# Mutating a minibinder against a Streptomyces CHK kinase-like domain

The surface covered by this binder, on a CHK kinase-like domain-containing protein from Streptomyces, combines helices rich in hydrophobic side chains with loops carrying glycines, aromatic rings and charged residues. The binder is an 81-residue miniprotein with four helices.

Target sequence: MAPSPRLSSVLDKANAAESAETLTGLLRDGGALPGDGRVVASRVARMGGSGLVGAVARVHLEYAAGKPAGPASLVLKTASDVFDEGPQLAAMEVKFYRGVVPTLPEALAPLVVGSGLDERTGQSWLLLEDLGDSGFVRQIDGYSDSQALAAVRKLAVLHAHWWGRDLPRDLRWLTAPQDSAVAGFCARWLRSYGGPWPTALGDAPRRLLAGYDKLAARLGASPRTVVHGDFHSQNIAFGSGGQSHDARFIDFQFVQHGCGPLDVARLLATSLRTEVRREIETALVREYHGTLVARGVEGYELDRCVDDIRAALPWNLATPLALHVMGIQREGRHWPLRLPIVERCLAAIDDWGAWNGR

Starting binder sequence: MLQALYVLAFLPRPSQVERLYQEFLEDLKDKEMTPDQQEEYEDLKESYQELKALGDNPDPDIMPKAYMTVFFMFMLEDEVF

Predicted structure:
Amino acid sequence: MAPSPRLSSVLDKANAAESAETLTGLLRDGGALPGDGRVVASRVARMGGSGLVGAVARVHLEYAAGKPAGPASLVLKTASDVFDEGPQLAAMEVKFYRGVVPTLPEALAPLVVGSGLDERTGQSWLLLEDLGDSGFVRQIDGYSDSQALAAVRKLAVLHAHWWGRDLPRDLRWLTAPQDSAVAGFCARWLRSYGGPWPTALGDAPRRLLAGYDKLAARLGASPRTVVHGDFHSQNIAFGSGGQSHDARFIDFQFVQHGCGPLDVARLLATSLRTEVRREIETALVREYHGTLVARGVEGYELDRCVDDIRAALPWNLATPLALHVMGIQREGRHWPLRLPIVERCLAAIDDWGAWNGR
Amino acid sequence: MLQALYVLAFLPRPSQVERLYQEFLEDLKDKEMTPDQQEEYEDLKESYQELKALGDNPDPDIMPKAYMTVFFMFMLEDEVF
């Protein structure tokens, strides 16, 4: 296997000619730079308000005059240095782009222009197609009917491809949702706090805490697939046409080998205004399940899919409640919840009867 | 919120929180904020000053203050950006 280019070859201003040559080669090899086009300069700009805080940058490209040009910019992701596990997370995302994304029958992710992973140094980097900012929908704004249908159809393509498969050795680094560090952390924080909770939450914190282990076991009993793990509208980019075939998923830092309906429940509970969800959720579930079946998933009945989604809905409360407890215990004062998203989650749980899940 | 919880599930390096904070302040320079968001911004500044006041010594409060500073940045980021 050929060694990956070093990050310094891609982005070192002290080696501008080497960086331009490396970027030219990567873009040509990836089919993004036609003919005799050539990168002559690059400039890195930090992207504010992005992912794991300062780990994402935009690389602006200049091309030789009078020659074909490629993309105006690319997105560079590197390991976070905020916590000791940052390099491990970045490496997992590189492995996902290298090992999972190329196997998929449809374009589901940004084009990978290049990547590096040096296990000796812990260095990793990921150079991606820049999807721009305008294709994303904020969770608070919520999806339209057509956007939500497009998102779940493409999600089902990912899930169907890996549905029920044992993972090969090189993909066994994926974890089940109940075994993830996030799930364990949520449980620890939730169990450490007895209240009081904001009155807007009603009985939900008590019910979630009382049923937490049963919920984890129930989700672990569902058929497994490759799960995005954070499937909400701000991690899905639509192209300028806004069509299903344009949709691209980003942020594969939470990918897991687990219950596919977790991703559906995440989208339903967070990325749709409640009134819209009530109108279209039956159609969304049918689109998701129908696409699984059309893509060859056998033995997974619609009723089971509905039950799996119902079981998954309360899981959406774990993160915001754990963050709330952290704020109280660390700061000793009230911490405002993001109540509109939490209220959507509660409404979905109530509408589906999800506290009484089977 | 999942990204914030994941970062906070592990031990943030307090020394890196200052860099993140300064970068976040720069990102906010041209943003308009509601009165509620301004209050959250004051909470963020207070949390950071408490962390900074602990210095580099191995104080048992350094990790809680590092957590809260990162947490405020993520919450405010989600509302402003």

All structures here are predicted, and all changes in binding are computed rather than measured. Each trial mutates the best design so far, and its mutations carry forward only where stated.

## 1. Y6R+D27P

Binder Tyr6, in helix 1, rests against target Leu89, Val182 and Phe254, while binder Asp27, in helix 2, forms a salt bridge with target Arg46. Would Y6R+D27P help or hurt the interaction?

It is predicted to hurt, and the variant cannot be placed reliably on the target. A charge in a hydrophobic patch or a proline in a helix could each be responsible.

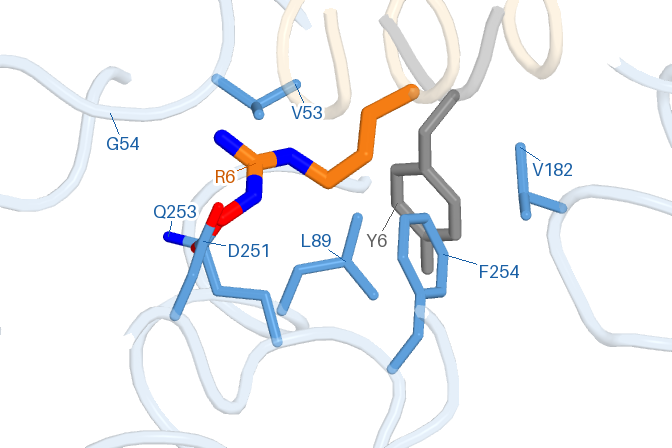
Y6R, with the old side chain in gray, the new one in orange, and target residues including Leu89, Val182 and Phe254 in blue. These views use one predicted model apiece and draw its polar contacts as dashes; a bond that most other predictions lack is treated as absent in the text.

## 2. L2I+F71E

Binder Leu2 touches target Asp230 and Phe254, and binder Phe71, in helix 4, lies against target Leu323 and Trp335. Is L2I+F71E a gain, a loss or neutral for binding?

It is a predicted loss, with no dependable bound structure. Placing glutamate among nonpolar side chains is a plausible cause, though isoleucine may contribute.

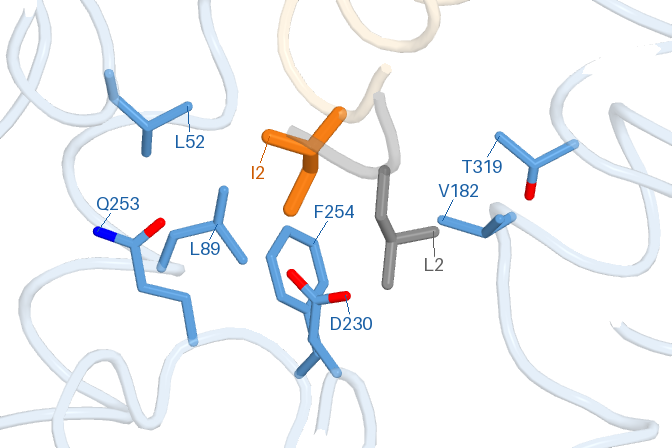
L2I near target Asp230 and Phe254, with the variant laid onto the earlier design's pose.

## 3. L8K

Binder Leu8, in helix 1, contacts target Met326. Can L8K be regarded as beneficial for engaging the target?

No, it is computed to be detrimental. The binder's placement becomes uncertain, but charged lysine is probably a poorer partner for methionine than leucine is.

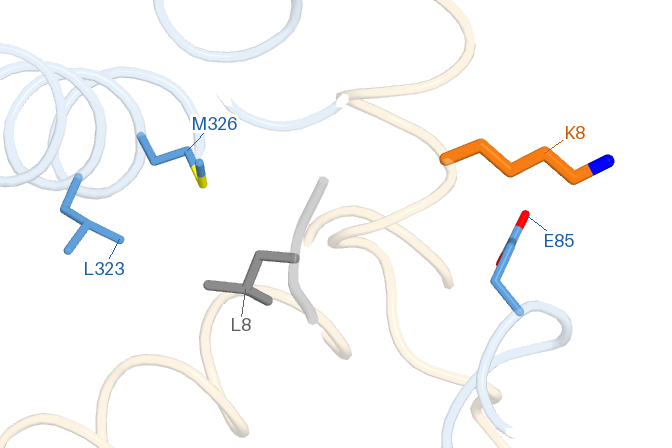
L8K near target Leu323 and Met326, with the variant superimposed on the earlier design's pose.

## 4. D27W+F71V

Binder Asp27 pairs with target Arg46 and touches Gly48, while binder Phe71 meets target Leu323 and Trp335. Is D27W+F71V a good idea or a bad one?

Neither, really: predicted binding holds steady. Trp27 gives up the salt bridge and lies over target Gly48 and Gly49, while Val71 touches target Met326. A smaller hydrophobic residue may suffice at position 71, or the two mutations may offset each other.

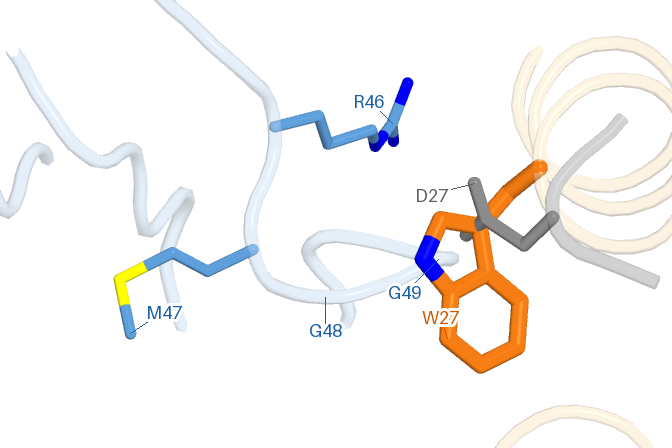
D27W beside target Arg46, Gly48 and Gly49.

## 5. E23K

Binder Glu23, in helix 2, leans on target Arg46 and makes a backbone hydrogen bond with it. Where does E23K stand relative to the best design so far?

It is far ahead in predicted binding, and E23K carries forward. The binder shifts, and Lys23 settles against target Leu52 and Val82. Binder Gln3 gains a hydrogen bond to target Gln253, while binder Tyr6 reaches target Phe83 and the backbone of Glu85. The new seating seems to outweigh having lysine near the positive charge of target Arg46.

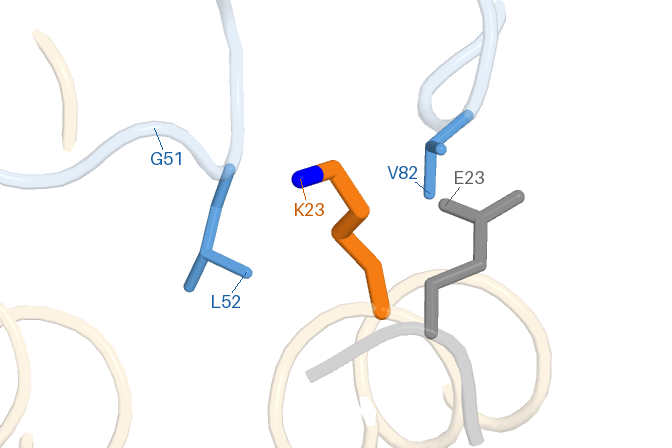
E23K near target Gly51, Leu52 and Val82, with the old binder laid onto the new pose.

## 6. A9Q+E40Y

Binder Ala9, in helix 1, sits against target Ala181 and Phe185, and binder Glu40, in helix 3, forms a salt bridge with target Arg330. Would A9Q+E40Y help or hurt?

It is predicted to hurt badly. Gln9 retains only target Phe185, and Tyr40 trades the salt bridge for contact with target Trp335. Binder Tyr6 also loses target Phe83 and its hydrogen bond to Glu85. Crowding of helix 1, the lost charge pair, or both could explain the drop.

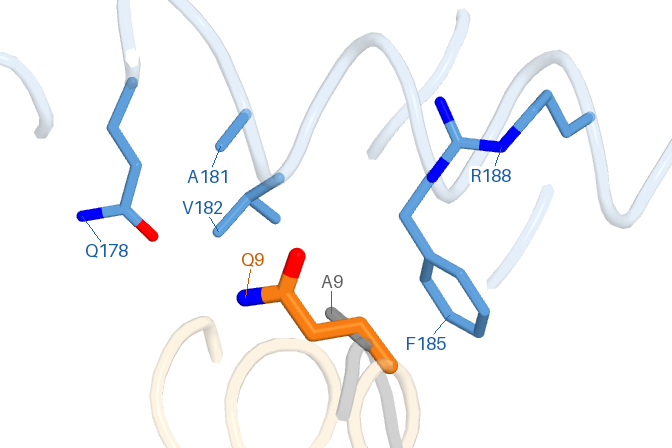
A9Q facing target Ala181, Val182 and Phe185.

## 7. F10H+E77L

Binder Phe10 touches target Phe83, Glu85 and Ala181. Binder Glu77, in helix 4, pairs with target Arg46, contacts Ser50 and Leu52, and hydrogen-bonds to the Gly51 backbone. Is F10H+E77L a gain, a loss or neutral?

The modelled effect is neutral. His10 keeps target Phe83 and Glu85, while Leu77 keeps only target Leu52. The glutamate's polar contacts may be dispensable, or histidine may compensate for their loss.

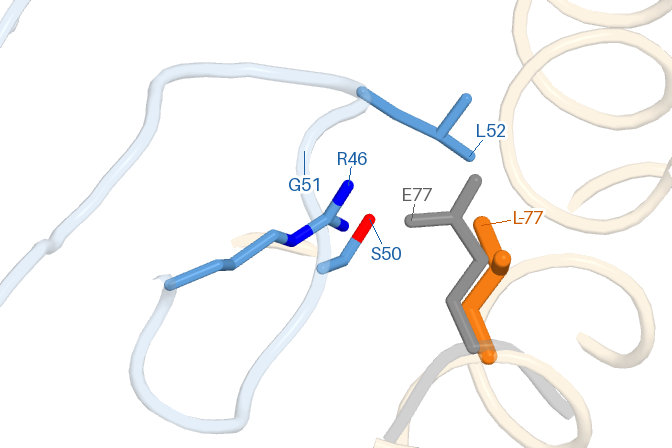
E77L alongside target Arg46, Ser50, Gly51 and Leu52.

## 8. F71S

Binder Phe71 now nestles among target Leu323, Met326 and Trp335. Can F71S be regarded as beneficial?

No, it is predicted to be highly detrimental, and no trustworthy pose emerges. Small, polar serine probably leaves this hydrophobic patch uncovered. That reading fits both the tolerated valine variant and the unfavorable glutamate variant.

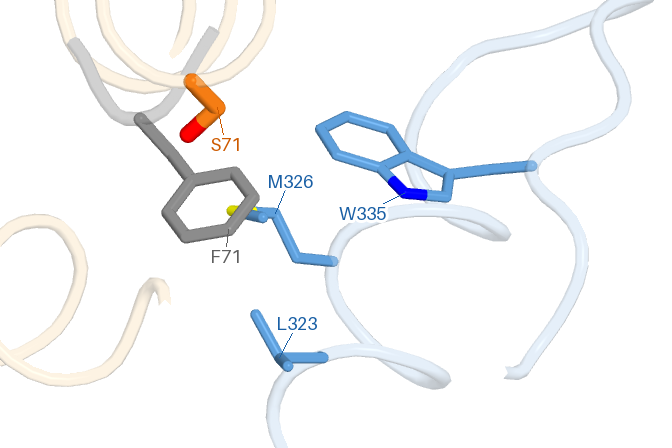
F71S among target Leu323, Met326 and Trp335.

## 9. L2F+E77D

Binder Leu2 contacts target Asp230 and Phe254, while binder Glu77 engages target Arg46 and the loop from Ser50 to Leu52. Is L2F+E77D a good idea or a bad one?

It is a bad idea by the prediction, as binding drops. Phe2 touches target Val182 and Phe254, and the shorter Asp77 hydrogen-bonds to target Ser50 but lacks the salt bridge. Binder Ala9, Phe10 and Glu40 also lose contacts, suggesting a wider disturbance that either mutation could cause.

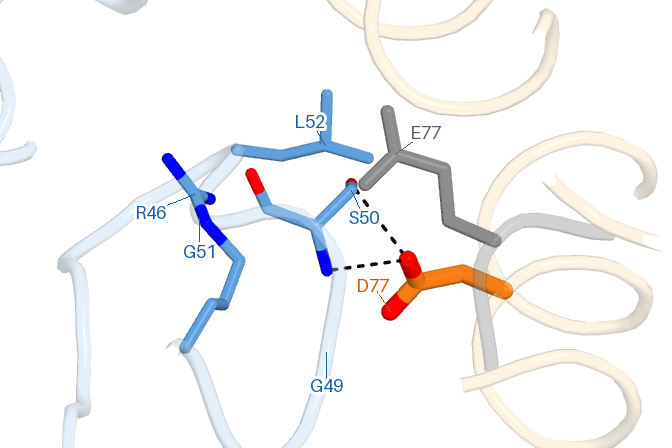
E77D next to target Arg46, Gly49 and Ser50.

## 10. Y6V+M68E

Binder Tyr6 touches target Phe83, Glu85, Leu89 and Phe254, with a hydrogen bond to the Glu85 backbone. Binder Met68, in helix 4, contacts target Trp189, Met326, Gln329 and Arg330. Where does Y6V+M68E stand against the best design so far?

It falls far behind in computed binding. Val6 touches target Leu89, Val182 and Phe254 but misses Phe83 and Glu85, and Glu68 finds no lasting partner. Lost packing at either position could account for the result.

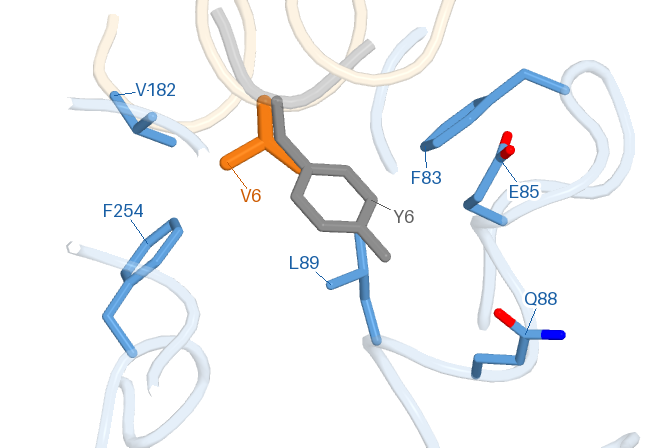
Y6V amid target Phe83, Glu85, Leu89 and Phe254.

## 11. A9W

The methyl group of binder Ala9 faces target Ala181 and Phe185. Would A9W help or hurt the interaction?

It is expected to hurt greatly. Trp9 keeps both partners and adds target Ser180, but binder Tyr6 loses its hold on target Phe83 and Glu85. The glutamine variant shows a similar change, so bulk at position 9 probably displaces helix 1.

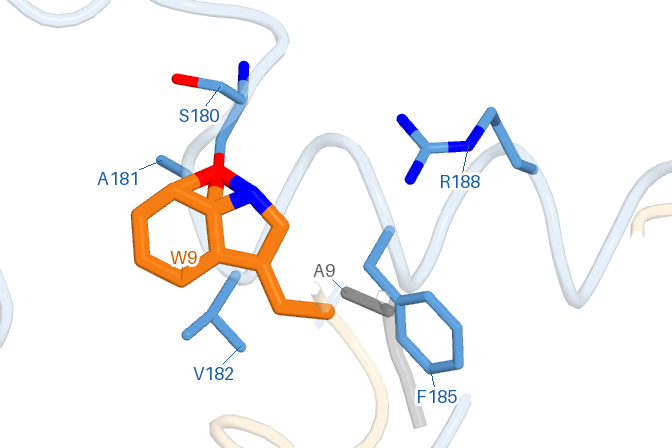
A9W opposite target Ser180, Ala181 and Phe185.

## 12. Q3D+A9E

Binder Gln3 hydrogen-bonds to target Gln253, and binder Ala9 abuts target Ala181 and Phe185. Is Q3D+A9E a gain, a loss or neutral?

It is a large predicted loss, and the bound arrangement is unresolved. Glutamate brings bulk and charge to an apparently tight spot, while aspartate may be too short to keep the hydrogen bond. Their effects cannot be separated here.

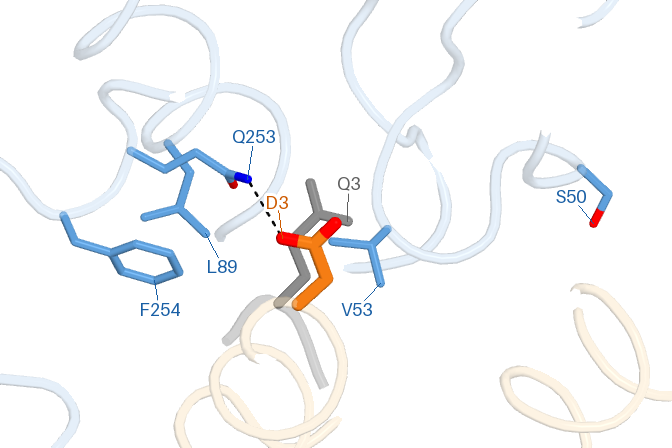
Q3D near target Val53, Gln253 and Phe254.

## 13. F24Y

Binder Phe24, in helix 2, only grazes target Leu52. Can F24Y be regarded as beneficial?

No, its modelled effect is detrimental. Tyr24 contacts target Ser50 and Leu52, but binder Tyr6 and Gln16 lose hydrogen bonds to target Glu85 and Asp84, respectively. Accommodating the added hydroxyl may cost better interactions elsewhere.

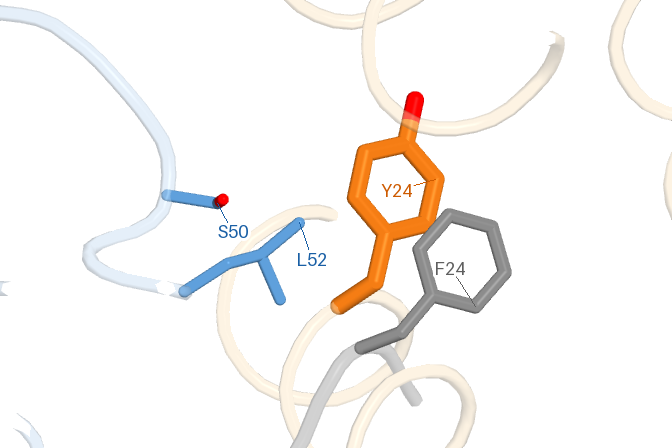
F24Y beside target Ser50 and Leu52.

## 14. M68G

Binder Met68 reaches among target Trp189, Met326, Gln329 and Arg330. Is M68G a good idea or a bad one?

It looks like a bad idea, since predicted binding drops. Gly68 makes only glancing contact with target Met326 and Arg330. Removing the side chain probably sacrifices useful packing, and glycine may also loosen helix 4.

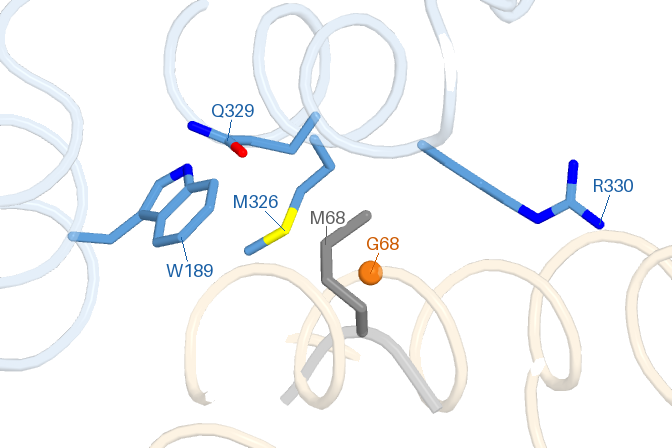
M68G with target Trp189, Met326, Gln329 and Arg330.

## 15. F10H+P64N

Binder Phe10 contacts target Phe83, Glu85 and Ala181, while binder Pro64, in helix 4, rests on target Trp189. Where does F10H+P64N stand relative to the best design so far?

It is far ahead in predicted binding, and both mutations carry forward alongside E23K. His10 touches target Glu85, Asn64 hydrogen-bonds to target Trp189, and binder Leu2, Leu5 and Tyr6 gain packing. The neutral result for F10H+E77L hints that Asn64 matters, but neither mutation is tested alone, so the credit belongs to the pair.

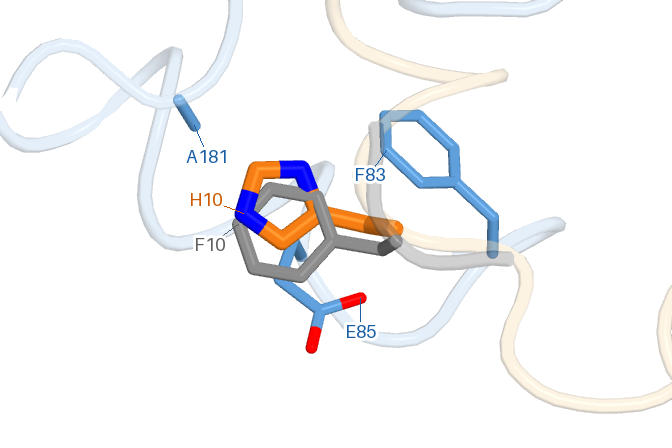
F10H near target Phe83, Glu85 and Ala181.

## 16. L2Q+L20F

Binder Leu2 now contacts target Asp230, Phe254 and Thr319, while binder Leu20, in helix 2, just brushes target Leu52 and Val82. Would L2Q+L20F help or hurt?

Neither, really, according to the prediction. Gln2 touches target Val182, Asp230 and Phe254 and hydrogen-bonds to the Gly229 backbone. Phe20 lies against target Leu52, Val82 and Phe83. The added contacts bring no clear benefit, and the structure does not show why.

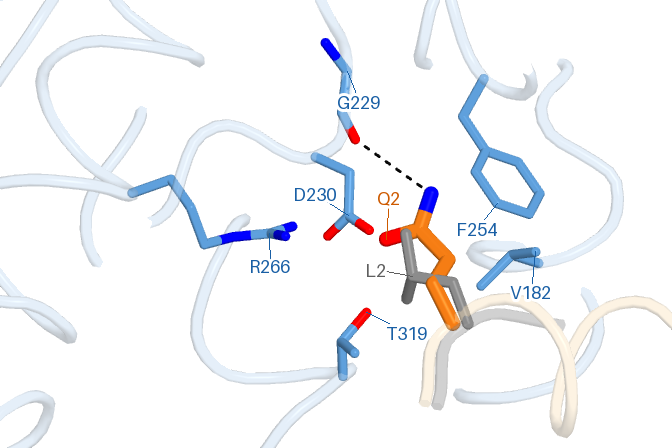
L2Q among target Val182, Gly229, Asp230 and Phe254.

## 17. Y67H

Binder Tyr67, in helix 4, lies against target Phe185. Is Y67H a gain, a loss or neutral?

It is neutral in computed binding. His67 keeps the same partner, suggesting that a smaller aromatic ring is enough here.

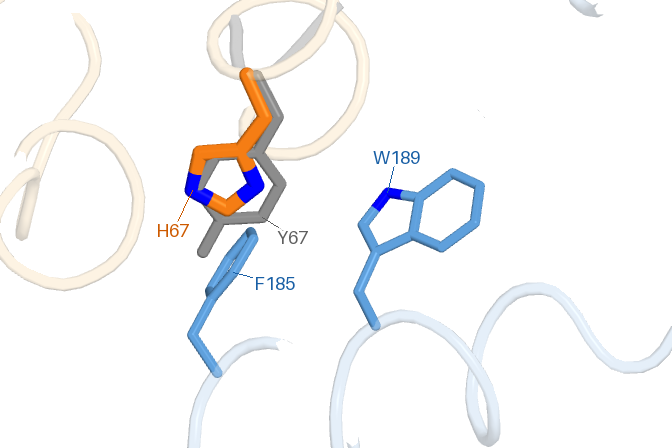
Y67H next to target Phe185 and Trp189.

## The best design and what the target wants

The best design overall comes from trial 15 and carries F10H+E23K+P64N. Its interface is confidently modelled, and its predicted binding is far better than that of the start.

Final binder sequence: MLQALYVLAHLPRPSQVERLYQKFLEDLKDKEMTPDQQEEYEDLKESYQELKALGDNPDPDIMNKAYMTVFFMFMLEDEVF

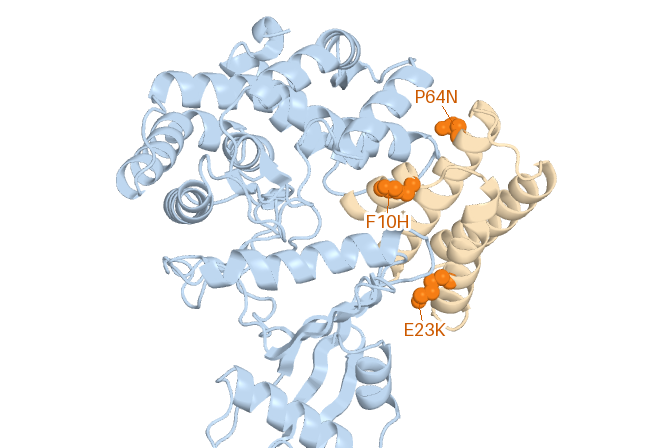
The whole final complex, with the target in pale blue, the binder in pale orange, and the side chains that differ from the start as orange spheres.

The predictions favor a hydrophobic core supplied by binder helices 1 and 4. On helix 1, Leu5 and Leu8 cover target Phe185 and Met326, although Leu5 is never varied. The large ring of binder Tyr6 spans target Phe83, Leu89 and Phe254, and a small alanine suits position 9, opposite target Ala181. On helix 4, position 68 favors a long nonpolar side chain and position 71 a hydrophobic one, both near target Met326.

Around that core, the predictions favor binder Lys23 against target Leu52 and Val82, and binder His10 together with Asn64, facing target Glu85 and Trp189, respectively. Position 67 accepts either tyrosine or histidine.

The changes to avoid in the binder, on these predictions, are bulk at position 9, lysine at 8, a polar residue at 71, glycine at 68 and tyrosine at 24. Extra contacts at one position are no assurance of better predicted binding, especially when they disturb the seating of helix 1.